# Designing a minibinder against a RelE/ParE family toxin

The surface this binder covers is mostly helical, with leucine, valine and alanine side chains set among polar and charged ones. It belongs to a RelE/ParE family toxin from a type II toxin-antitoxin system of Phenylobacterium aquaticum.

Target sequence: MRRLIISLEGQVDISGILAHSAEAFGLNARSRYRTLLDVALRDLINDPNLVGSQVRAELGAGVRVYSLRNSRQRARVSGGTVSEPRHVIVYEYDEAQVRVMRILHEAMDLARHIHPSSPL

Starting binder, 94 residues: NNINIDNLNDKELQKLIIYLAKILVEAASGKLEGGMTDKEFKKILKKLKKILEELEKKYPKSPAAHKIPLLKRIVKVAKVEPEDGFKLVKQFLQ

Predicted complex (target, then binder):
Amino acid sequence: MRRLIISLEGQVDISGILAHSAEAFGLNARSRYRTLLDVALRDLINDPNLVGSQVRAELGAGVRVYSLRNSRQRARVSGGTVSEPRHVIVYEYDEAQVRVMRILHEAMDLARHIHPSSPL
Amino acid sequence: NNINIDNLNDKELQKLIIYLAKILVEAASGKLEGGMTDKEFKKILKKLKKILEELEKKYPKSPAAHKIPLLKRIVKVAKVEPEDGFKLVKQFLQ
Repeated sequence: MRRLIISLEGQVDISGILAHSAEAFGLNARSRYRTLLDVALRDLINDPNLVGSQVRAELGAGVRVYSLRNSRQRARVSGGTVSEPRHVIVYEYDEAQVRVMRILHEAMDLARHIHPSSPL
Repeated sequence: NNINIDNLNDKELQKLIIYLAKILVEAASGKLEGGMTDKEFKKILKKLKKILEELEKKYPKSPAAHKIPLLKRIVKVAKVEPEDGFKLVKQFLQ
């Protein structure tokens, strides 16, 4: 099983998304978003080349993007699920690791936010 | 405290950013351990945000300044989630 590595910037992305969700929509929304994210990360660990993952070589050699919406059904819990997930996981992988670089809103210019001066 | 931010070279700017991050570590630690009120904590965070914004404006092309946006985001996280902010800023300093 591959190890999951999340960059510092990716960890800040996660914490920021969850903090915003809690402030804007309450703790239940934060909990649903956390569940969705955990399921999506597990999906990538299980198969980093799964359906819904896209090669984005213009963002860097080996870089892939996976929308959280593709894990929505597997993340369903009794309190519901995130109805319209708008974030994507930017990552790469090899036989040992899945390496998450960023978790960004899909409306962002991903190239501008995957800056070479932001090391993993 | 009055921090002089004028005429910093890149190494001095880097040291100042590290110093500001260390202030966040101490503030978040105090908040989590009960030694600091929420009001005192948020006042420190507001000052850190203001200084970081001023540094960004004064040094837009400095290589050290590229880390300022990340530290500003950590300060914003710490305001809502002090435990997360503490963990993130410790990693920022590593």

The binder's third and fourth helices lie along the target from L8 to E23, and the loop between them reaches target R30. All substitutions are in the binder. Every structure and binding change here is computed, not measured.

## E to M at position 81, F to M at position 92

Problem: Are these substitutions likely to make the binder stickier?

Solution: Yes, it is predicted to be stickier, and becomes the running best. Loop residue 81 trades a salt bridge with target R30 for packing against L18 and A19, while residue 92 still touches target L8. The new hydrophobic contact may explain the gain, though neither substitution is tested alone.

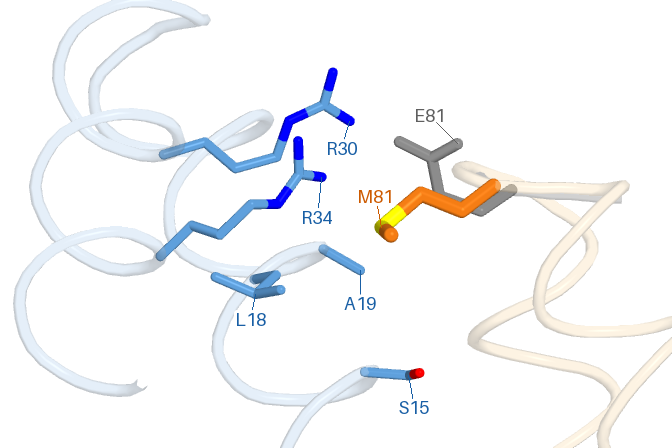
E to M at position 81, with the old side chain gray, the new one orange, and target residues including L18, A19 and R30 blue. Dashes in these pictures mark polar contacts in a single prediction; a bond that most other predictions lack is treated as absent in the text.

## L to K at position 70, R to M at position 73, M to W at position 92

Problem: Does this trio impair binding?

Solution: Yes, predicted binding is badly impaired, with no reliable placement of the binder. Plausibly, lysine suits target L8 and V12 poorly, and methionine cannot replace arginine's salt bridge to target D13.

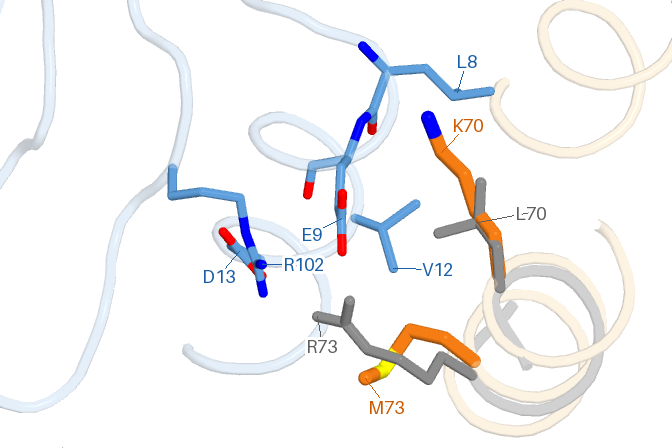
L to K at position 70 and R to M at position 73, overlaid on the earlier pose near target V12 and D13.

## I to M at position 74, V to A at position 77

Problem: Might this pair make a weaker binder?

Solution: Yes, a far weaker one is predicted. In the running best, these third-helix residues rest on target V12 and S15. The variant's placement is uncertain, so loss of a snug fit is only an inference.

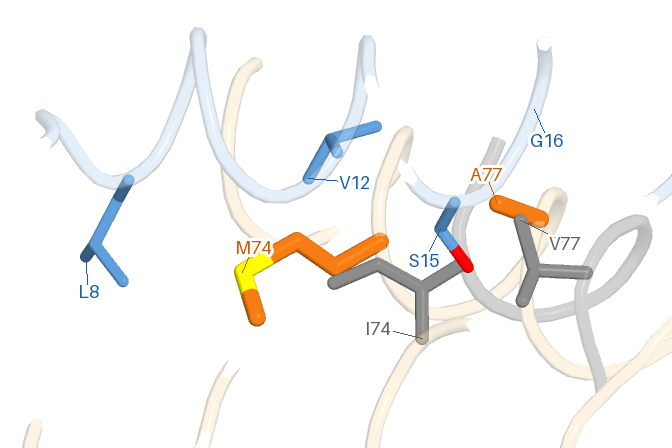
I to M at position 74 and V to A at position 77, near target V12 and S15.

## I to V at position 74, V to G at position 77, M to L at position 92

Problem: Do these substitutions compromise recognition of the target?

Solution: Yes, severely in the model, which finds no convincing arrangement. Shorter side chains may leave gaps over target V12 and S15, and glycine tends to destabilize helices.

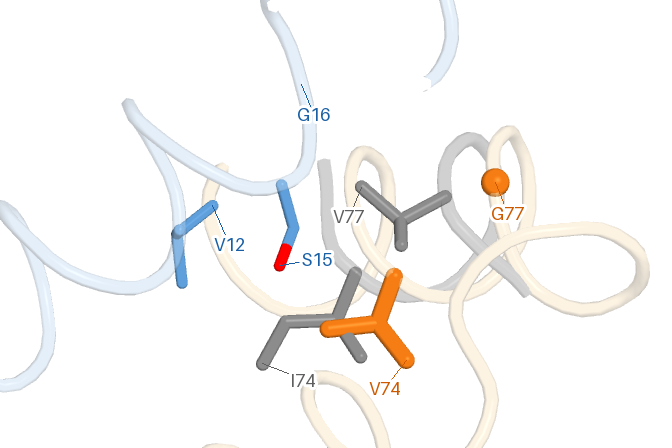
I to V at position 74 and V to G at position 77, overlaid on the earlier pose near target V12 and S15.

## D to G at position 84, Q to M at position 91, M to K at position 92

Problem: Does this variant give the target a stronger partner than the running best?

Solution: No, a much weaker one is expected, and its docking is unresolved. The side chains that hydrogen-bond to target S15 and Q11 are gone, and a charge replaces methionine beside target L8. Any of these could contribute.

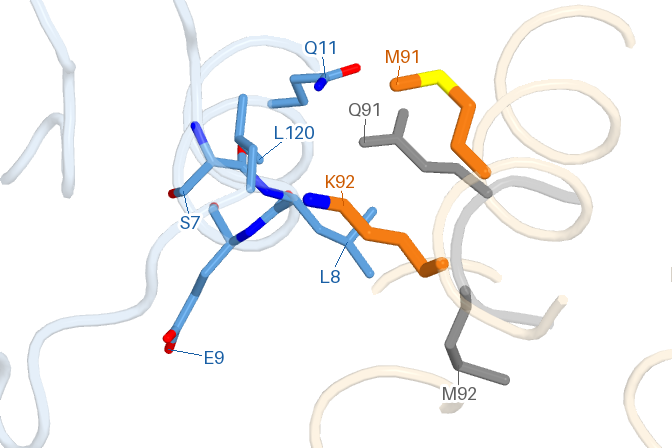
Q to M at position 91 and M to K at position 92, overlaid on the earlier pose near target L8 and Q11.

## L to I at position 70, L to M at position 88

Problem: What is this pair's net effect on binding?

Solution: A large predicted loss. Residue 70 still touches target L8, E9 and V12, while residue 88 keeps target Q11 and V12 and adds L8 and S15. These contacts do not explain the loss.

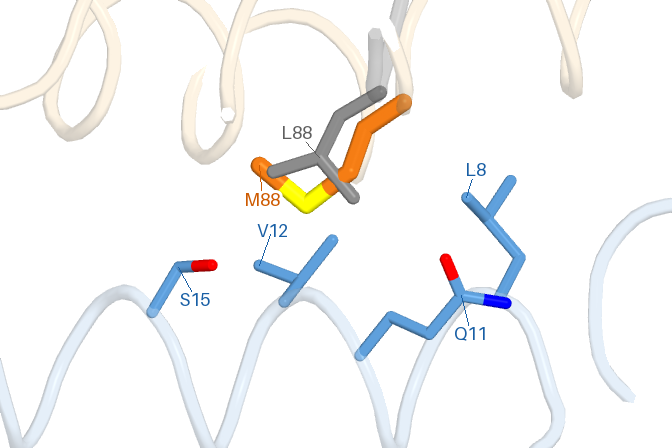
L to M at position 88, near target L8, Q11, V12 and S15.

## I to F at position 74, D to F at position 84

Problem: Are two phenylalanines likely to make the binder stickier?

Solution: No, it is predicted to be far less sticky, and no trustworthy complex emerges. One ring may crowd target V12, while the other cannot make aspartate's hydrogen bond to target S15.

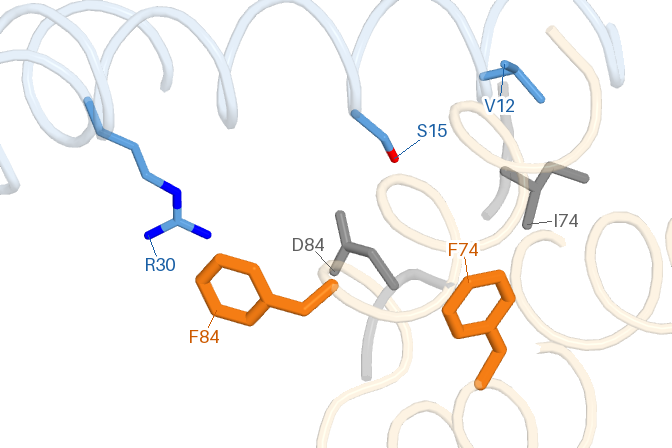
I to F at position 74 and D to F at position 84, near target V12 and S15.

## H to W at position 66, R to Q at position 73, V to Y at position 80

Problem: Does this combination impair binding?

Solution: Yes, computed binding falls sharply. Binder W66 gains contact with target S118, and Y80 keeps valine's partners, but Q73 loses the salt bridge to target D13. Binder M81 also leaves target L18, and binder D84 leaves target S15, suggesting a disturbance that spreads.

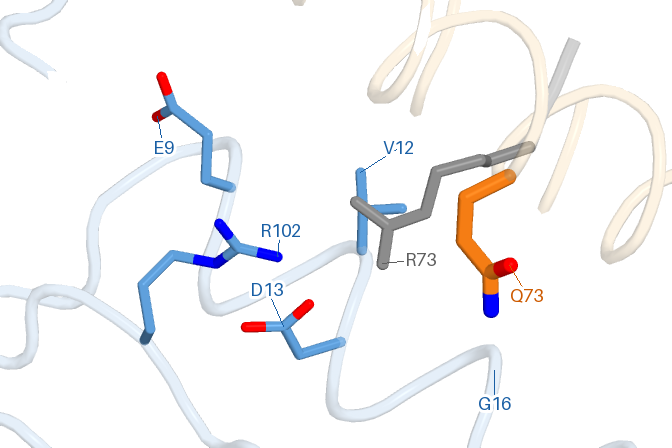
R to Q at position 73, near target V12, D13 and R102.

## M to F at position 81, L to V at position 88

Problem: Would you expect a weaker binder here?

Solution: Yes, the prediction is far weaker. Residue 81 gains target A22 and R30 but loses L18, while residue 88 keeps its partners. Binder D84 abandons target S15 for a salt bridge with R30, which apparently does not compensate.

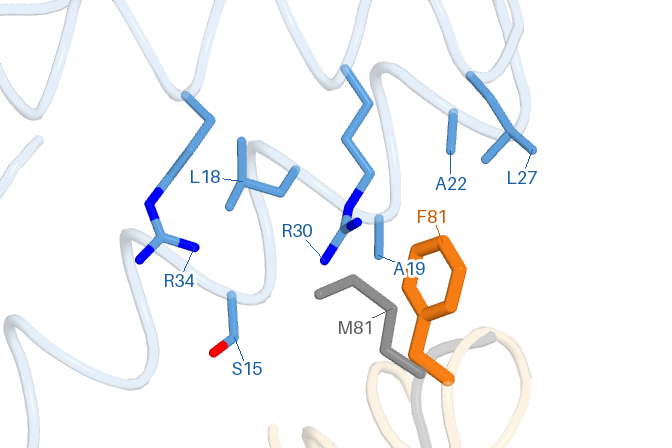
M to F at position 81, near target L18, A22 and R30.

## L to Q at position 70, V to R at position 77

Problem: Does this pair compromise recognition?

Solution: Yes, modelled recognition suffers greatly, and the binding geometry is uncertain. Leucine against target L8 and V12, and valine against target S15, give way to polar side chains that are probably costly to bury.

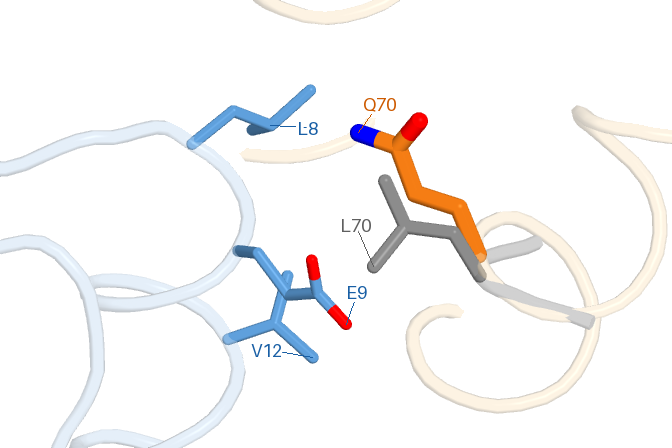
L to Q at position 70, overlaid on the earlier pose near target L8, E9 and V12.

## Q to R at position 14, F to Y at position 41, Q to L at position 91

Problem: Does the target get a stronger partner than the running best?

Solution: Yes, a stronger one is predicted, and all three substitutions carry forward. Binder L91 gives up a hydrogen bond to target Q11 but offers L8 a nonpolar neighbor. At the target's tail, L120 now meets binder R14, K67 and M92, and K67 hydrogen-bonds to the backbone of target S118. Binder Y41 makes no lasting contact. The broader interface may help, but no single substitution can take the credit.

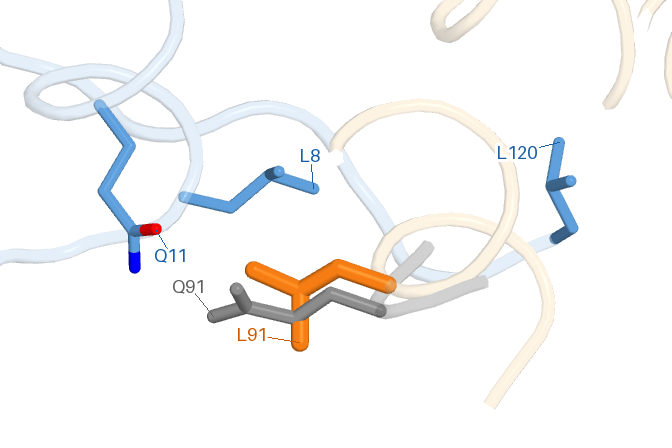
Q to L at position 91, near target L8, Q11 and L120.

## R to L at position 14, M to D at position 81, L to Q at position 91

Problem: What is the net effect of altering the running best this way?

Solution: A large loss in predicted binding. Residue 14 releases target L120, while residue 91 still touches target L8. Where methionine covers target L18, A19 and R30, aspartate only grazes R30, a plausible source of the loss.

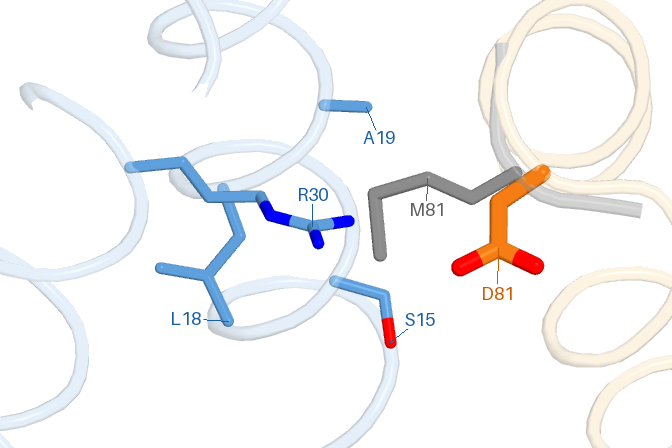
M to D at position 81, near target L18, A19 and R30.

## I to V at position 74, M to Q at position 81, L to F at position 93

Problem: Is this variant likely to be stickier?

Solution: No, the model makes it far less sticky and cannot place it reliably. Less bulk against target V12 and a polar group beside target L18 are both possible causes.

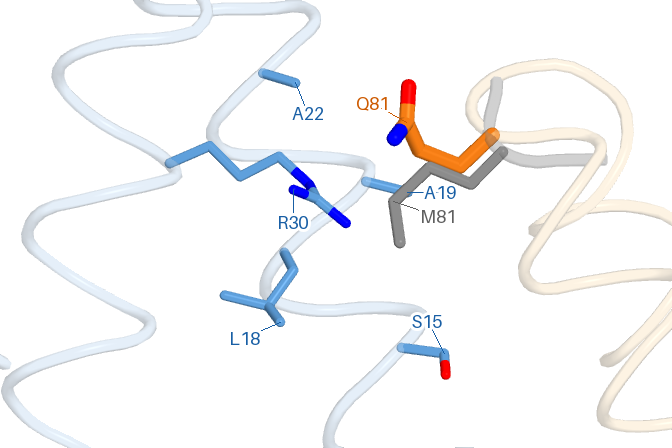
M to Q at position 81, near target L18, A19 and R30.

## R to A at position 14, K to Q at position 67, L to Y at position 93

Problem: Do these substitutions impair binding?

Solution: No, predicted binding stays about the same, and the running best is retained. All three positions lose touch with the target's tail, as does binder M92. Those contacts therefore seem dispensable, casting doubt on their part in the earlier gain.

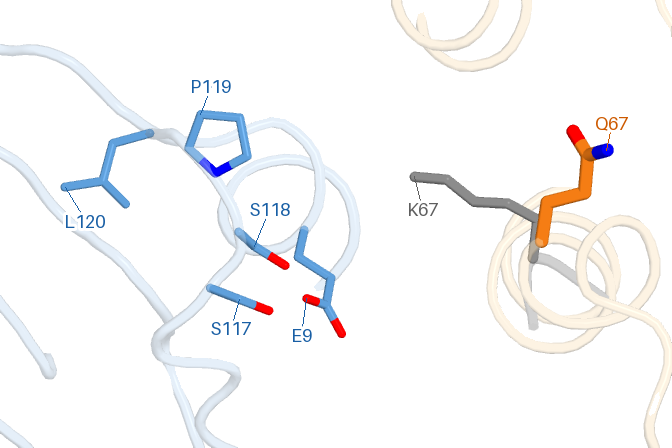
K to Q at position 67, near target S118, P119 and L120.

## M to D at position 81, L to Q at position 91, M to F at position 92

Problem: Might this set weaken the binder?

Solution: Yes, greatly, by prediction. Binder Q91 regains its hydrogen bond to target Q11, and residue 92 keeps target L8 but loses L120. Aspartate at 81 again forfeits target L18 and A19, supporting the inference that this patch matters.

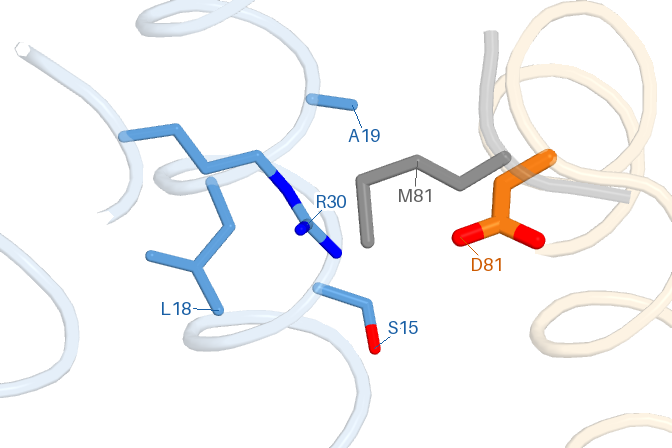
M to D at position 81, beside target S15, L18, A19 and R30.

## E to K at position 33, L to A at position 91, M to F at position 92

Problem: Does this trio compromise recognition?

Solution: No, computed recognition is essentially unaffected, and the running best stands. Residue 33 has no steady target contact either way, while residues 91 and 92 now only brush target L8. Close packing from these two positions appears optional.

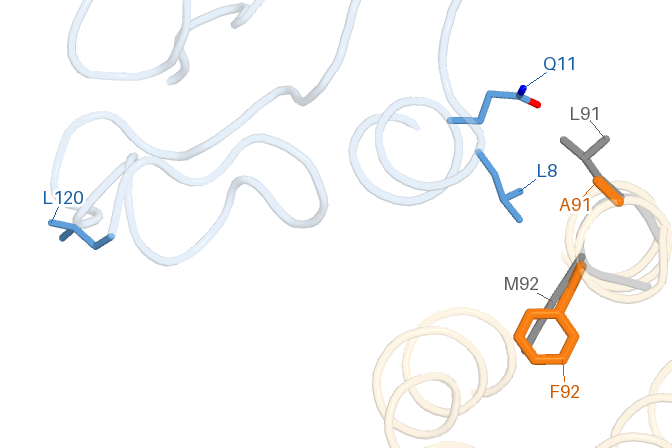
L to A at position 91 and M to F at position 92, near target L8, Q11 and L120.

## What this target wants from a binder

The best design is predicted to bind far better than the start. It carries Q to R at position 14, F to Y at position 41, E to M at position 81, Q to L at position 91 and F to M at position 92.

Final sequence: NNINIDNLNDKELRKLIIYLAKILVEAASGKLEGGMTDKEYKKILKKLKKILEELEKKYPKSPAAHKIPLLKRIVKVAKVMPEDGFKLVKLMLQ

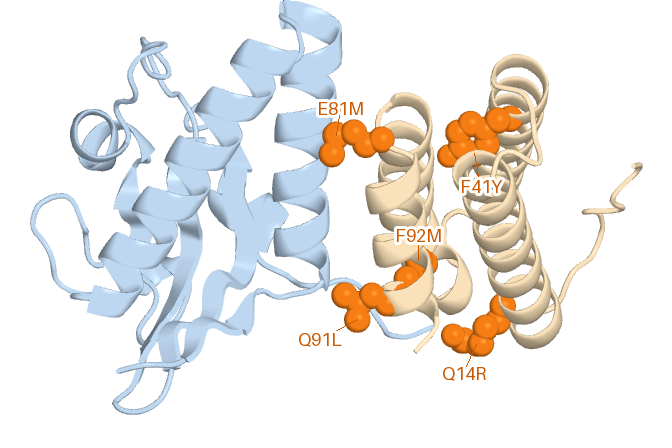
The final complex, with the target pale blue, the binder pale orange and the substituted side chains as orange spheres.

Because substitutions always come in groups, advice on single positions is inferred. The predictions favor an aliphatic core of binder L70, I74, V77 and L88 over target L8, V12 and S15, with flexible, nonpolar methionine at 81 reaching target L18 and A19. They also favor keeping two polar links, binder R73 to target D13 and binder D84 to target S15.

Nonpolar residues at 91 and 92 suit target L8, with some freedom in size, and contacts with the target's tail appear optional. The predictions argue against shrinking, enlarging or adding polarity to the core, and against acidic, polar or aromatic residues at 81.